Binder design against an aphid MULE transposase domain

The target is a MULE transposase domain-containing protein from Macrosiphini aphids, possibly a single domain of it.

Target sequence: MAYTYPWTSAESSMRKARRAHVPVLPETLNALGEMLEEQENLIQCKGHRFFQECIVDGNGQAHVMFACSEVINDVILNEGTELHADATFKVIPSMPKCRQLFIMHIIIQNHSVPICYIIMESKTQNAYLTVLTSFKSIFPNVKPSVIMTDYEVGLKNAFSIVYPDAILVSCWFHYVQASI

The starting binder has 64 residues and two helices: DRDRDRIRRIRARARDALQRFLRFLFDFVEEVLRDARNPEDRRRAEDMADFILDIFGPAYESFQ

This is the structural model for those sequences.
Amino acid sequence: MAYTYPWTSAESSMRKARRAHVPVLPETLNALGEMLEEQENLIQCKGHRFFQECIVDGNGQAHVMFACSEVINDVILNEGTELHADATFKVIPSMPKCRQLFIMHIIIQNHSVPICYIIMESKTQNAYLTVLTSFKSIFPNVKPSVIMTDYEVGLKNAFSIVYPDAILVSCWFHYVQASI
Amino acid sequence: DRDRDRIRRIRARARDALQRFLRFLFDFVEEVLRDARNPEDRRRAEDMADFILDIFGPAYESFQ
């Protein structure tokens, strides 16, 4: 009986090792998520995972979530129950394609603490519902009693589905409690 | 007082988490630039750096 000793097997192992060390620029948010998943172990020593998940919504669009569990635990321990959400656009890049940076904050004693950043390919109600459902699944102990958001029907609807016990407050301008 | 010190420490931790991530992304771009074999790959890496700054720059500056 002949055992298989393929040169292809040894060559494949060498190519895989080399690929792990040669970076590839991501052209889509899904590719960015794959890169972050592959590289997470190389940059996380003793640390907490900041990249959380690449989330694909019901329309097939990708969103990339970042959050630090230590910060979230800190705001929970300090009774942070008011959540403020906003989105920013400075430039819409062509690569990777994305629509906005969505940021959630928890308010503690009139100070805003950012707890989650999501690079979103789109800003539809389905996209918001998908990313908020994922956030709740990862951080189930975040239980806001008040949610303040920019006026955006899809976002408000997603919040009401994911956090049905929270009082939703709409804001027509950015929430800037520290600036008042 | 103790409340302001505590909140300052929580916000510093939030800033540090974002800073660690941004450092990783810029180090990744620097490595791509170091290995770039043609002007197109170099341009794409520079575009990625601009993407990182445009997306996260304002968020990071809010901690200053």

The target's site is largely hydrophobic, running from the P23–P26 loop across L36, F50 and F66 to strands bearing L101, Y117 and I119, with K46, E70 and D74 to one side. All structures and outcomes here are computed, with no affinity measurements behind them. Changes always refer to the binder, and each mutant is built on and compared with the baseline, the best design so far.

1. If the binder undergoes I7V+R13E+F21Y+F63Y, its complex is predicted to form far less readily. V7 and Y63 keep the old contacts. E13 trades salt bridges with target E70 and D74 for one with K46, and sits near the like-charged D74. Y21 brings a hydroxyl among target L36, I43, F50 and F66, a plausible cost in so oily a pocket.

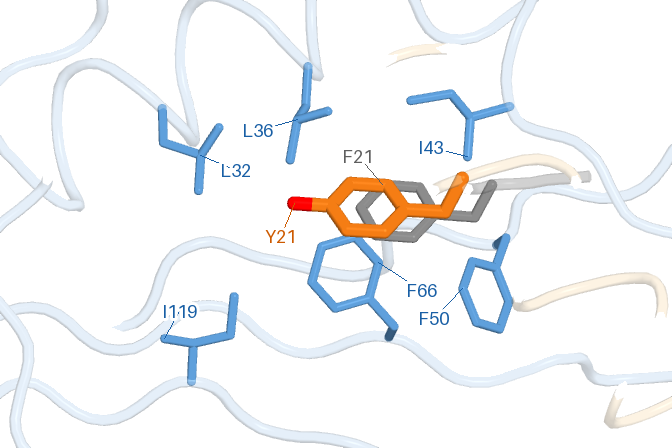
F21Y beside target L36, I43, F50 and F66, with the old side chain gray, the new one orange and target residues blue. These views use one predicted model apiece and draw its polar contacts as dashes; only those that persist from model to model count as bonds in the text.

2. Applied to this binder, F28Y+D35H is predicted to be beneficial for binding. Y28 gives up target L25 but keeps P23 and M35, and hydrogen-bonds to the backbone of V24. That bond is the likelier source of the gain, since H35, like the aspartate before it, only grazes target P23. This mutant becomes the baseline.

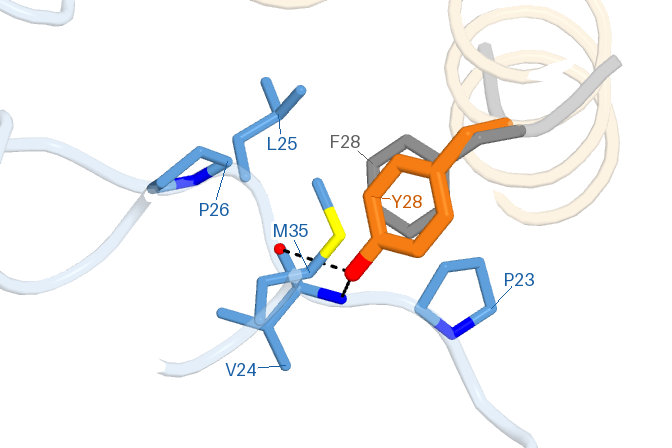
F28Y with target P23, V24, L25, P26 and M35.

3. For the binder carrying F51M+I55E+F56W, predicted association is strongly disfavored. The original residues cover target P96, C98, L101 and I119, while the mutant cannot be placed reliably. A charge and a bulkier ring may both fit this nonpolar patch poorly.

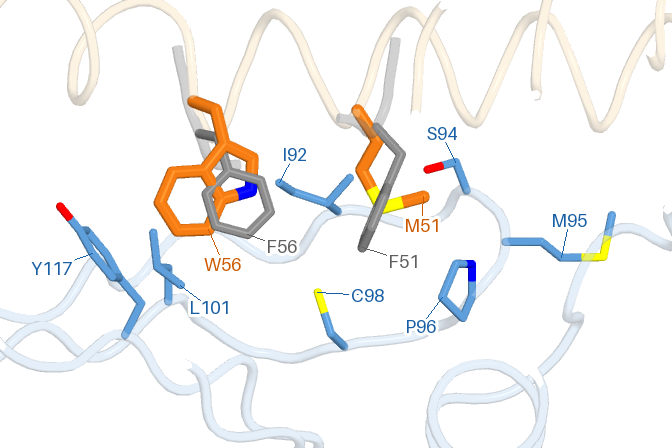
F56W and F51M laid onto the earlier design's pose, near target P96, C98, L101 and Y117.

4. With L25I+R44L+F51Q+I55F, the modelled complex forms far less readily. The binder shifts: Q51 leaves target P96 and C98 to hydrogen-bond with the K90 backbone, and F55 leaves L101 for D86, T88 and I103. L44 loses the salt bridge to target E27, and I25 stays marginal. The new contacts apparently cannot replace the old hydrophobic fit.

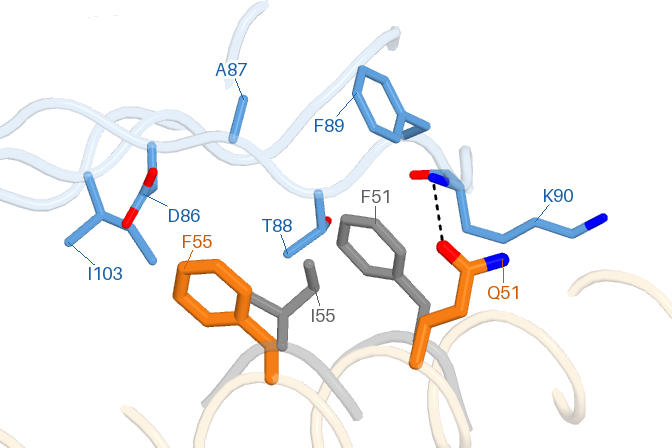
I55F and F51Q near target D86, T88, K90 and I103, with the old binder laid onto the new pose.

5. D3A+R13D is predicted to be neutral for binding. A3 loosens the contact with target Q109. D13 swaps the E70 and D74 salt bridges for one with target K46, while lying near D74. Either charge seems workable here, since the target offers partners of both signs. The baseline stays.

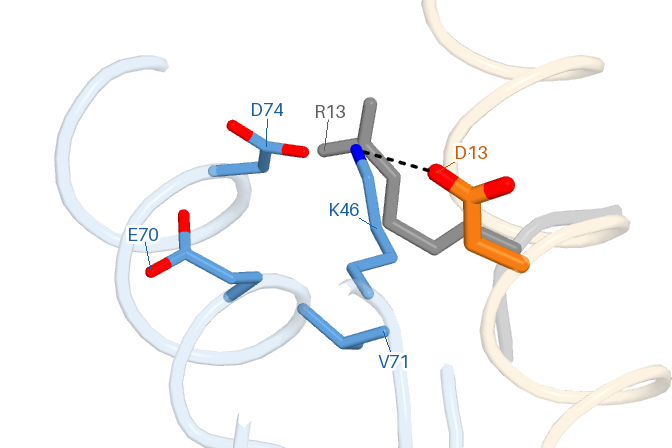
R13D among target K46, E70, V71 and D74.

6. For R13I+A17G+R20D+Y28H, computed association falls far below the baseline. The pose moves, I13 forms no salt bridge, and H28 lacks the bond to target V24. G17 only brushes target F50, where alanine had firm contact, and glycine may also weaken the helix. Position 20 remains peripheral.

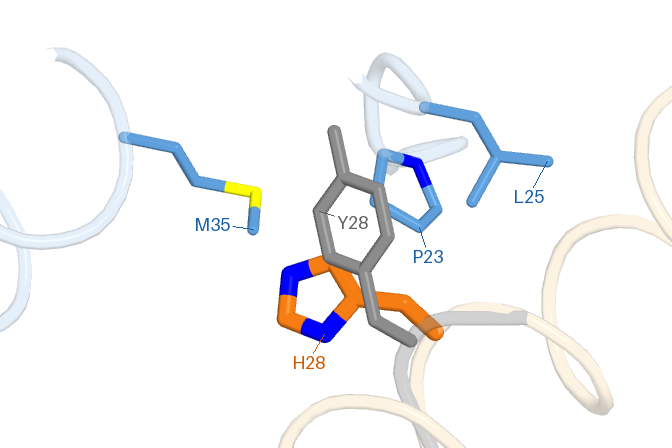
Y28H near target P23, L25 and M35, with the old binder laid onto the new pose.

7. If the binder undergoes R13D+A14I+R20L+F63V, the complex is expected to form less readily. D13 again pairs with target K46, V63 keeps P114, and L20 makes little contact. I14 reaches beyond target V71 to P114 and Y117, but binder R6 loses N78 and I7 loses Q109. Extra bulk at 14 may nudge the helix out of place.

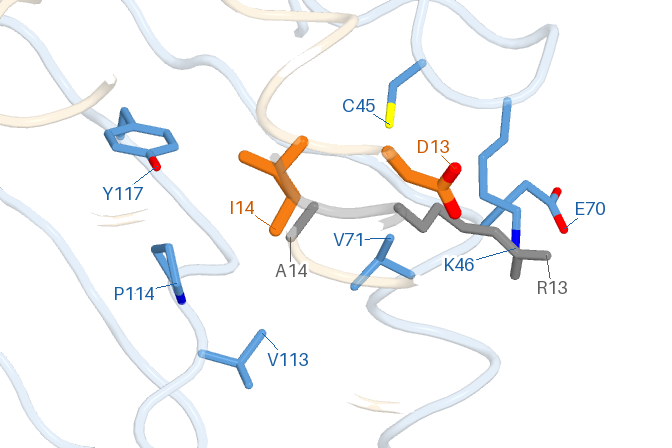
R13D and A14I with target K46, E70, V71, P114 and Y117.

8. D3S+L25V is predicted to be highly detrimental. Both original residues have little target contact, and their replacements have less. Binder F24 also loses target M35, and Y28 loses its packing against V24. These small shifts hardly explain the size of the drop, though valine's poorer helix propensity could contribute.

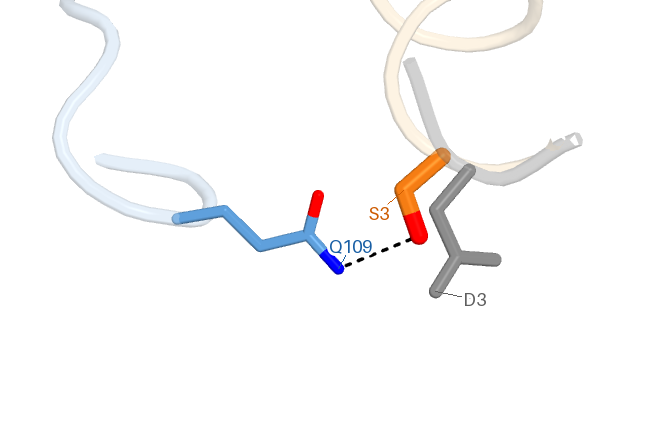
D3S beside target Q109.

9. With F21W+Y28K+V32L+F51L, predicted association is heavily disfavored. No dependable binding arrangement emerges. The mutant alters the aromatic residues facing target F50 and F66, the P23 loop, and P96 and C98 all at once, so no single change can be blamed.

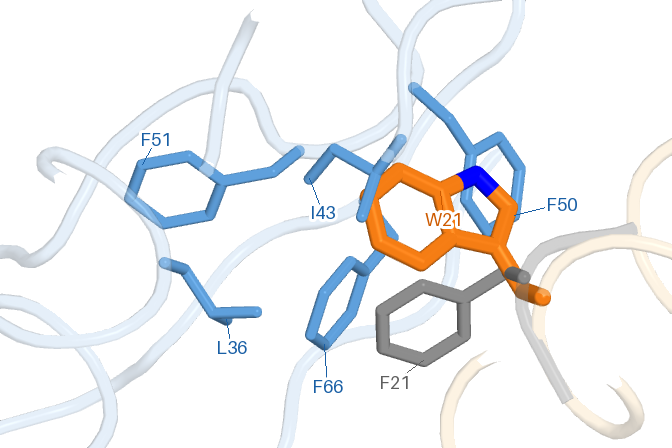
F21W laid onto the earlier design's pose, among target L36, I43, F50, F51 and F66.

10. Given I7V+R13D+Y28F, the modelled complex forms less readily. V7 keeps its partners, and D13 repeats the switch tolerated in mutant 5. F28 picks up target L25 and P26 but cannot hydrogen-bond to V24, which suggests that the hydroxyl is worth more than the added packing.

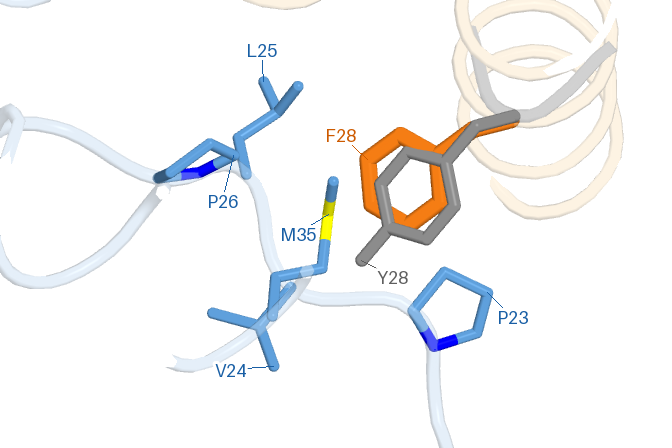
Y28F with target P23, V24, L25, P26 and M35.

11. R13D+F24H+M48F+F63V is predicted to benefit binding. F48 keeps target L25 and P96 and adds P26, plausibly because a flat ring sits well against prolines. H24 gives up target M35 but hydrogen-bonds to Q39. D13 pairs with target K46, and V63 still meets P114. The credit cannot be divided, and all four changes enter the baseline.

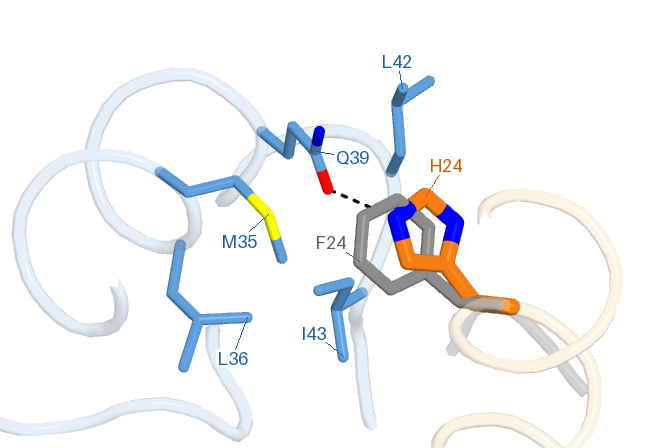
F24H with target M35, L36, Q39, L42 and I43.

12. For the binder carrying D3Y+D13W, association is predicted to be far weaker than the baseline's. Y3 remains marginal at target Q109. W13 lies against target K46, E70 and V71 without a salt bridge, and binder A14 loses V71. A large uncharged ring probably suits this charged patch badly.

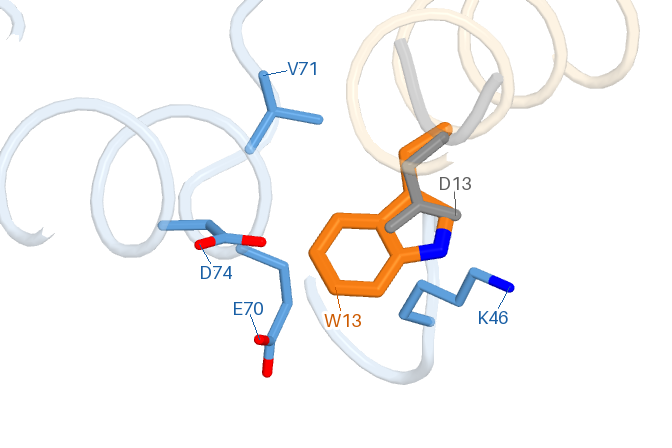
D13W among target K46, E70, V71 and D74.

13. After V32L+P58L, the complex is expected to form about as readily as before. L32 touches target P23 and L25 just as valine does. L58 adds target K90 to its T88 contact, while small gains and losses appear along the first helix. Neither change is kept from this mutant.

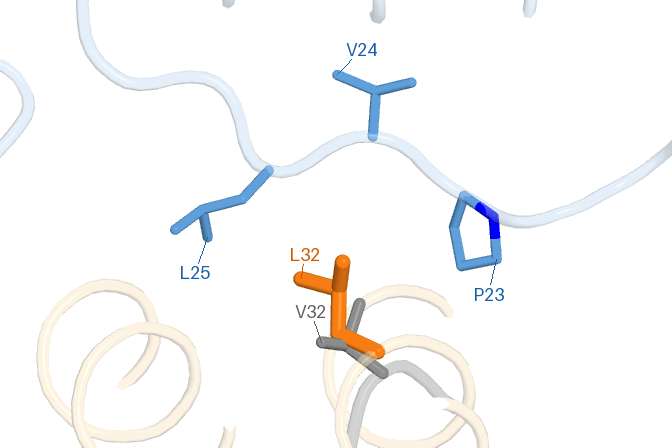
V32L beside target P23, V24 and L25.

14. A14V+Y28F+H35V+A45L is predicted to be very detrimental. F28 again forfeits the bond to target V24, and V35 loosens the contact with V22. V14 trades target P114 for Y117, and binder R6 and I7 lose interactions with N78 and Q109, echoing mutant 7. L45's firmer contact with target L25 apparently does not compensate.

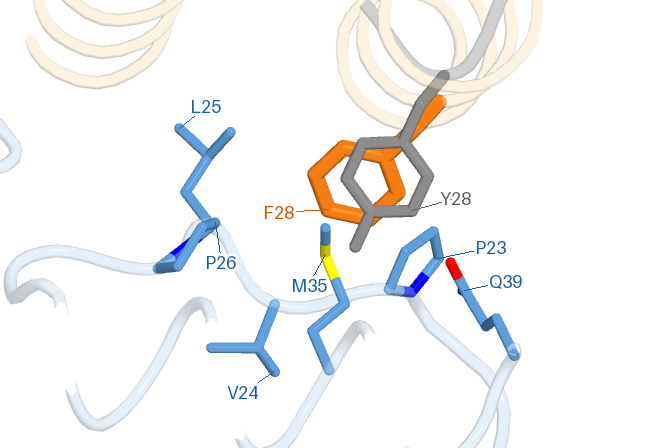
Y28F with target P23, V24, L25, P26, M35 and Q39.

15. For I10G+F48W+D54H, computed association is strongly disfavored. W48 adds target L32 and a hydrogen bond to the P26 backbone, while H54 has no lasting contact. G10 gives up isoleucine's packing against target D74 and V113. That gap, together with a more flexible helix, may outweigh whatever tryptophan offers.

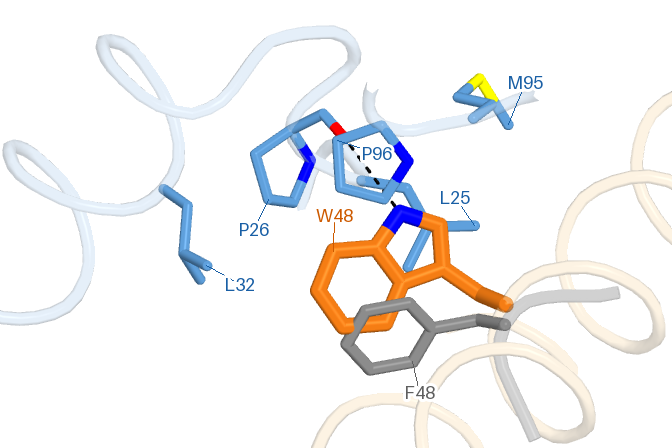
F48W with target L25, P26, L32, M95 and P96.

16. If the binder undergoes R11K+H24F+V32L, its complex is predicted to form more readily. K11 hydrogen-bonds to target H111, where arginine bonded to the S112 backbone. F24 gives up the bond to target Q39 and regains M35. L32 keeps the same partners and was part of a neutral pair in mutant 13, so positions 11 and 24 are the likelier contributors. All three changes are carried forward.

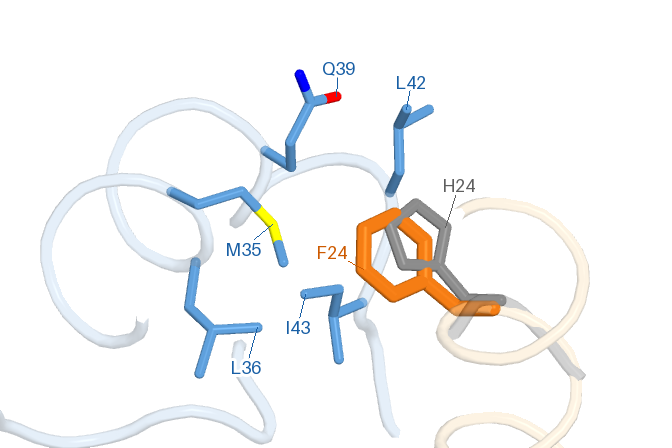
H24F with target M35, L36, Q39, L42 and I43.

17. I55L+A59M+S62T is predicted to be detrimental to binding. L55 keeps target C98 and I119 but loses L101. M59 now rests against target L101, I103 and Y117, and T62 stays clear of the interface. The longer methionine may disturb the fit at 55, though the contacts do not settle this.

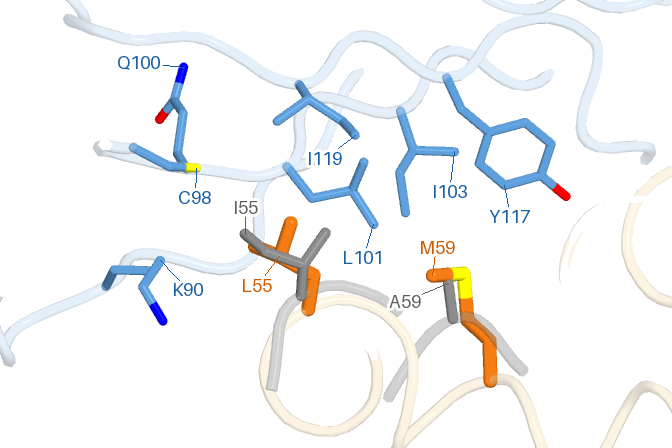
I55L and A59M with target C98, L101, I103, Y117 and I119.

The best design is mutant 16, which carries R11K+R13D+F28Y+V32L+D35H+M48F+F63V relative to the start. It is predicted to bind far better than the starting binder, with a confidently modelled interface.

Final sequence: DRDRDRIRRIKADARDALQRFLRFLFDYVEELLRHARNPEDRRRAEDFADFILDIFGPAYESVQ

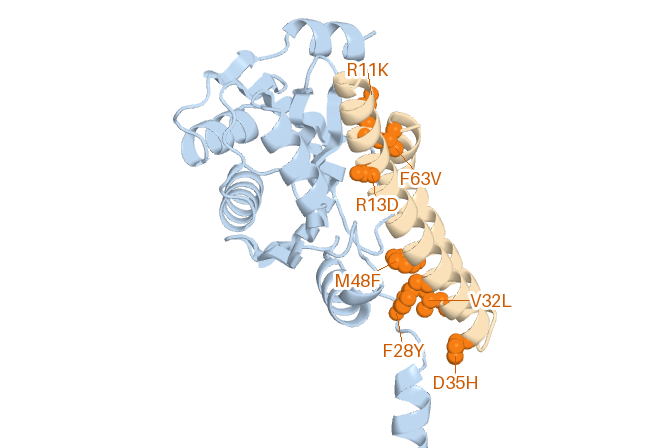
The whole final complex, with the target pale blue, the binder pale orange and side chains that differ from the start as orange spheres.

The predictions favor a hydrophobic face with a few well-placed polar groups, although changes always came in combination and individual roles are inferred. On the binder's first helix, F21 suits the pocket of target L36, I43, F50 and F66, and F24 covers M35 and L42. Tyrosine at 28 adds a hydrogen bond to the target's V24 backbone, and every mutant that replaces it fares worse. Binder I7 and I10 meet target I108 and V113, with alanines at 14 and 17 allowing a close approach. Position 13 favors a charge, such as aspartate facing target K46, while binder R6 and K11 bond to target N78 and H111.

On the second helix, the predictions favor F48 against target L25, P26 and P96, and F51, I55 and F56 over the C98, L101 and I119 patch, with R44 pairing with target E27. They argue against polar substitutions in these hydrophobic patches, glycine in the first helix, added bulk at 14 and uncharged residues at 13. Extra contacts are no guarantee of better predicted binding when existing packing or hydrogen bonds are given up for them.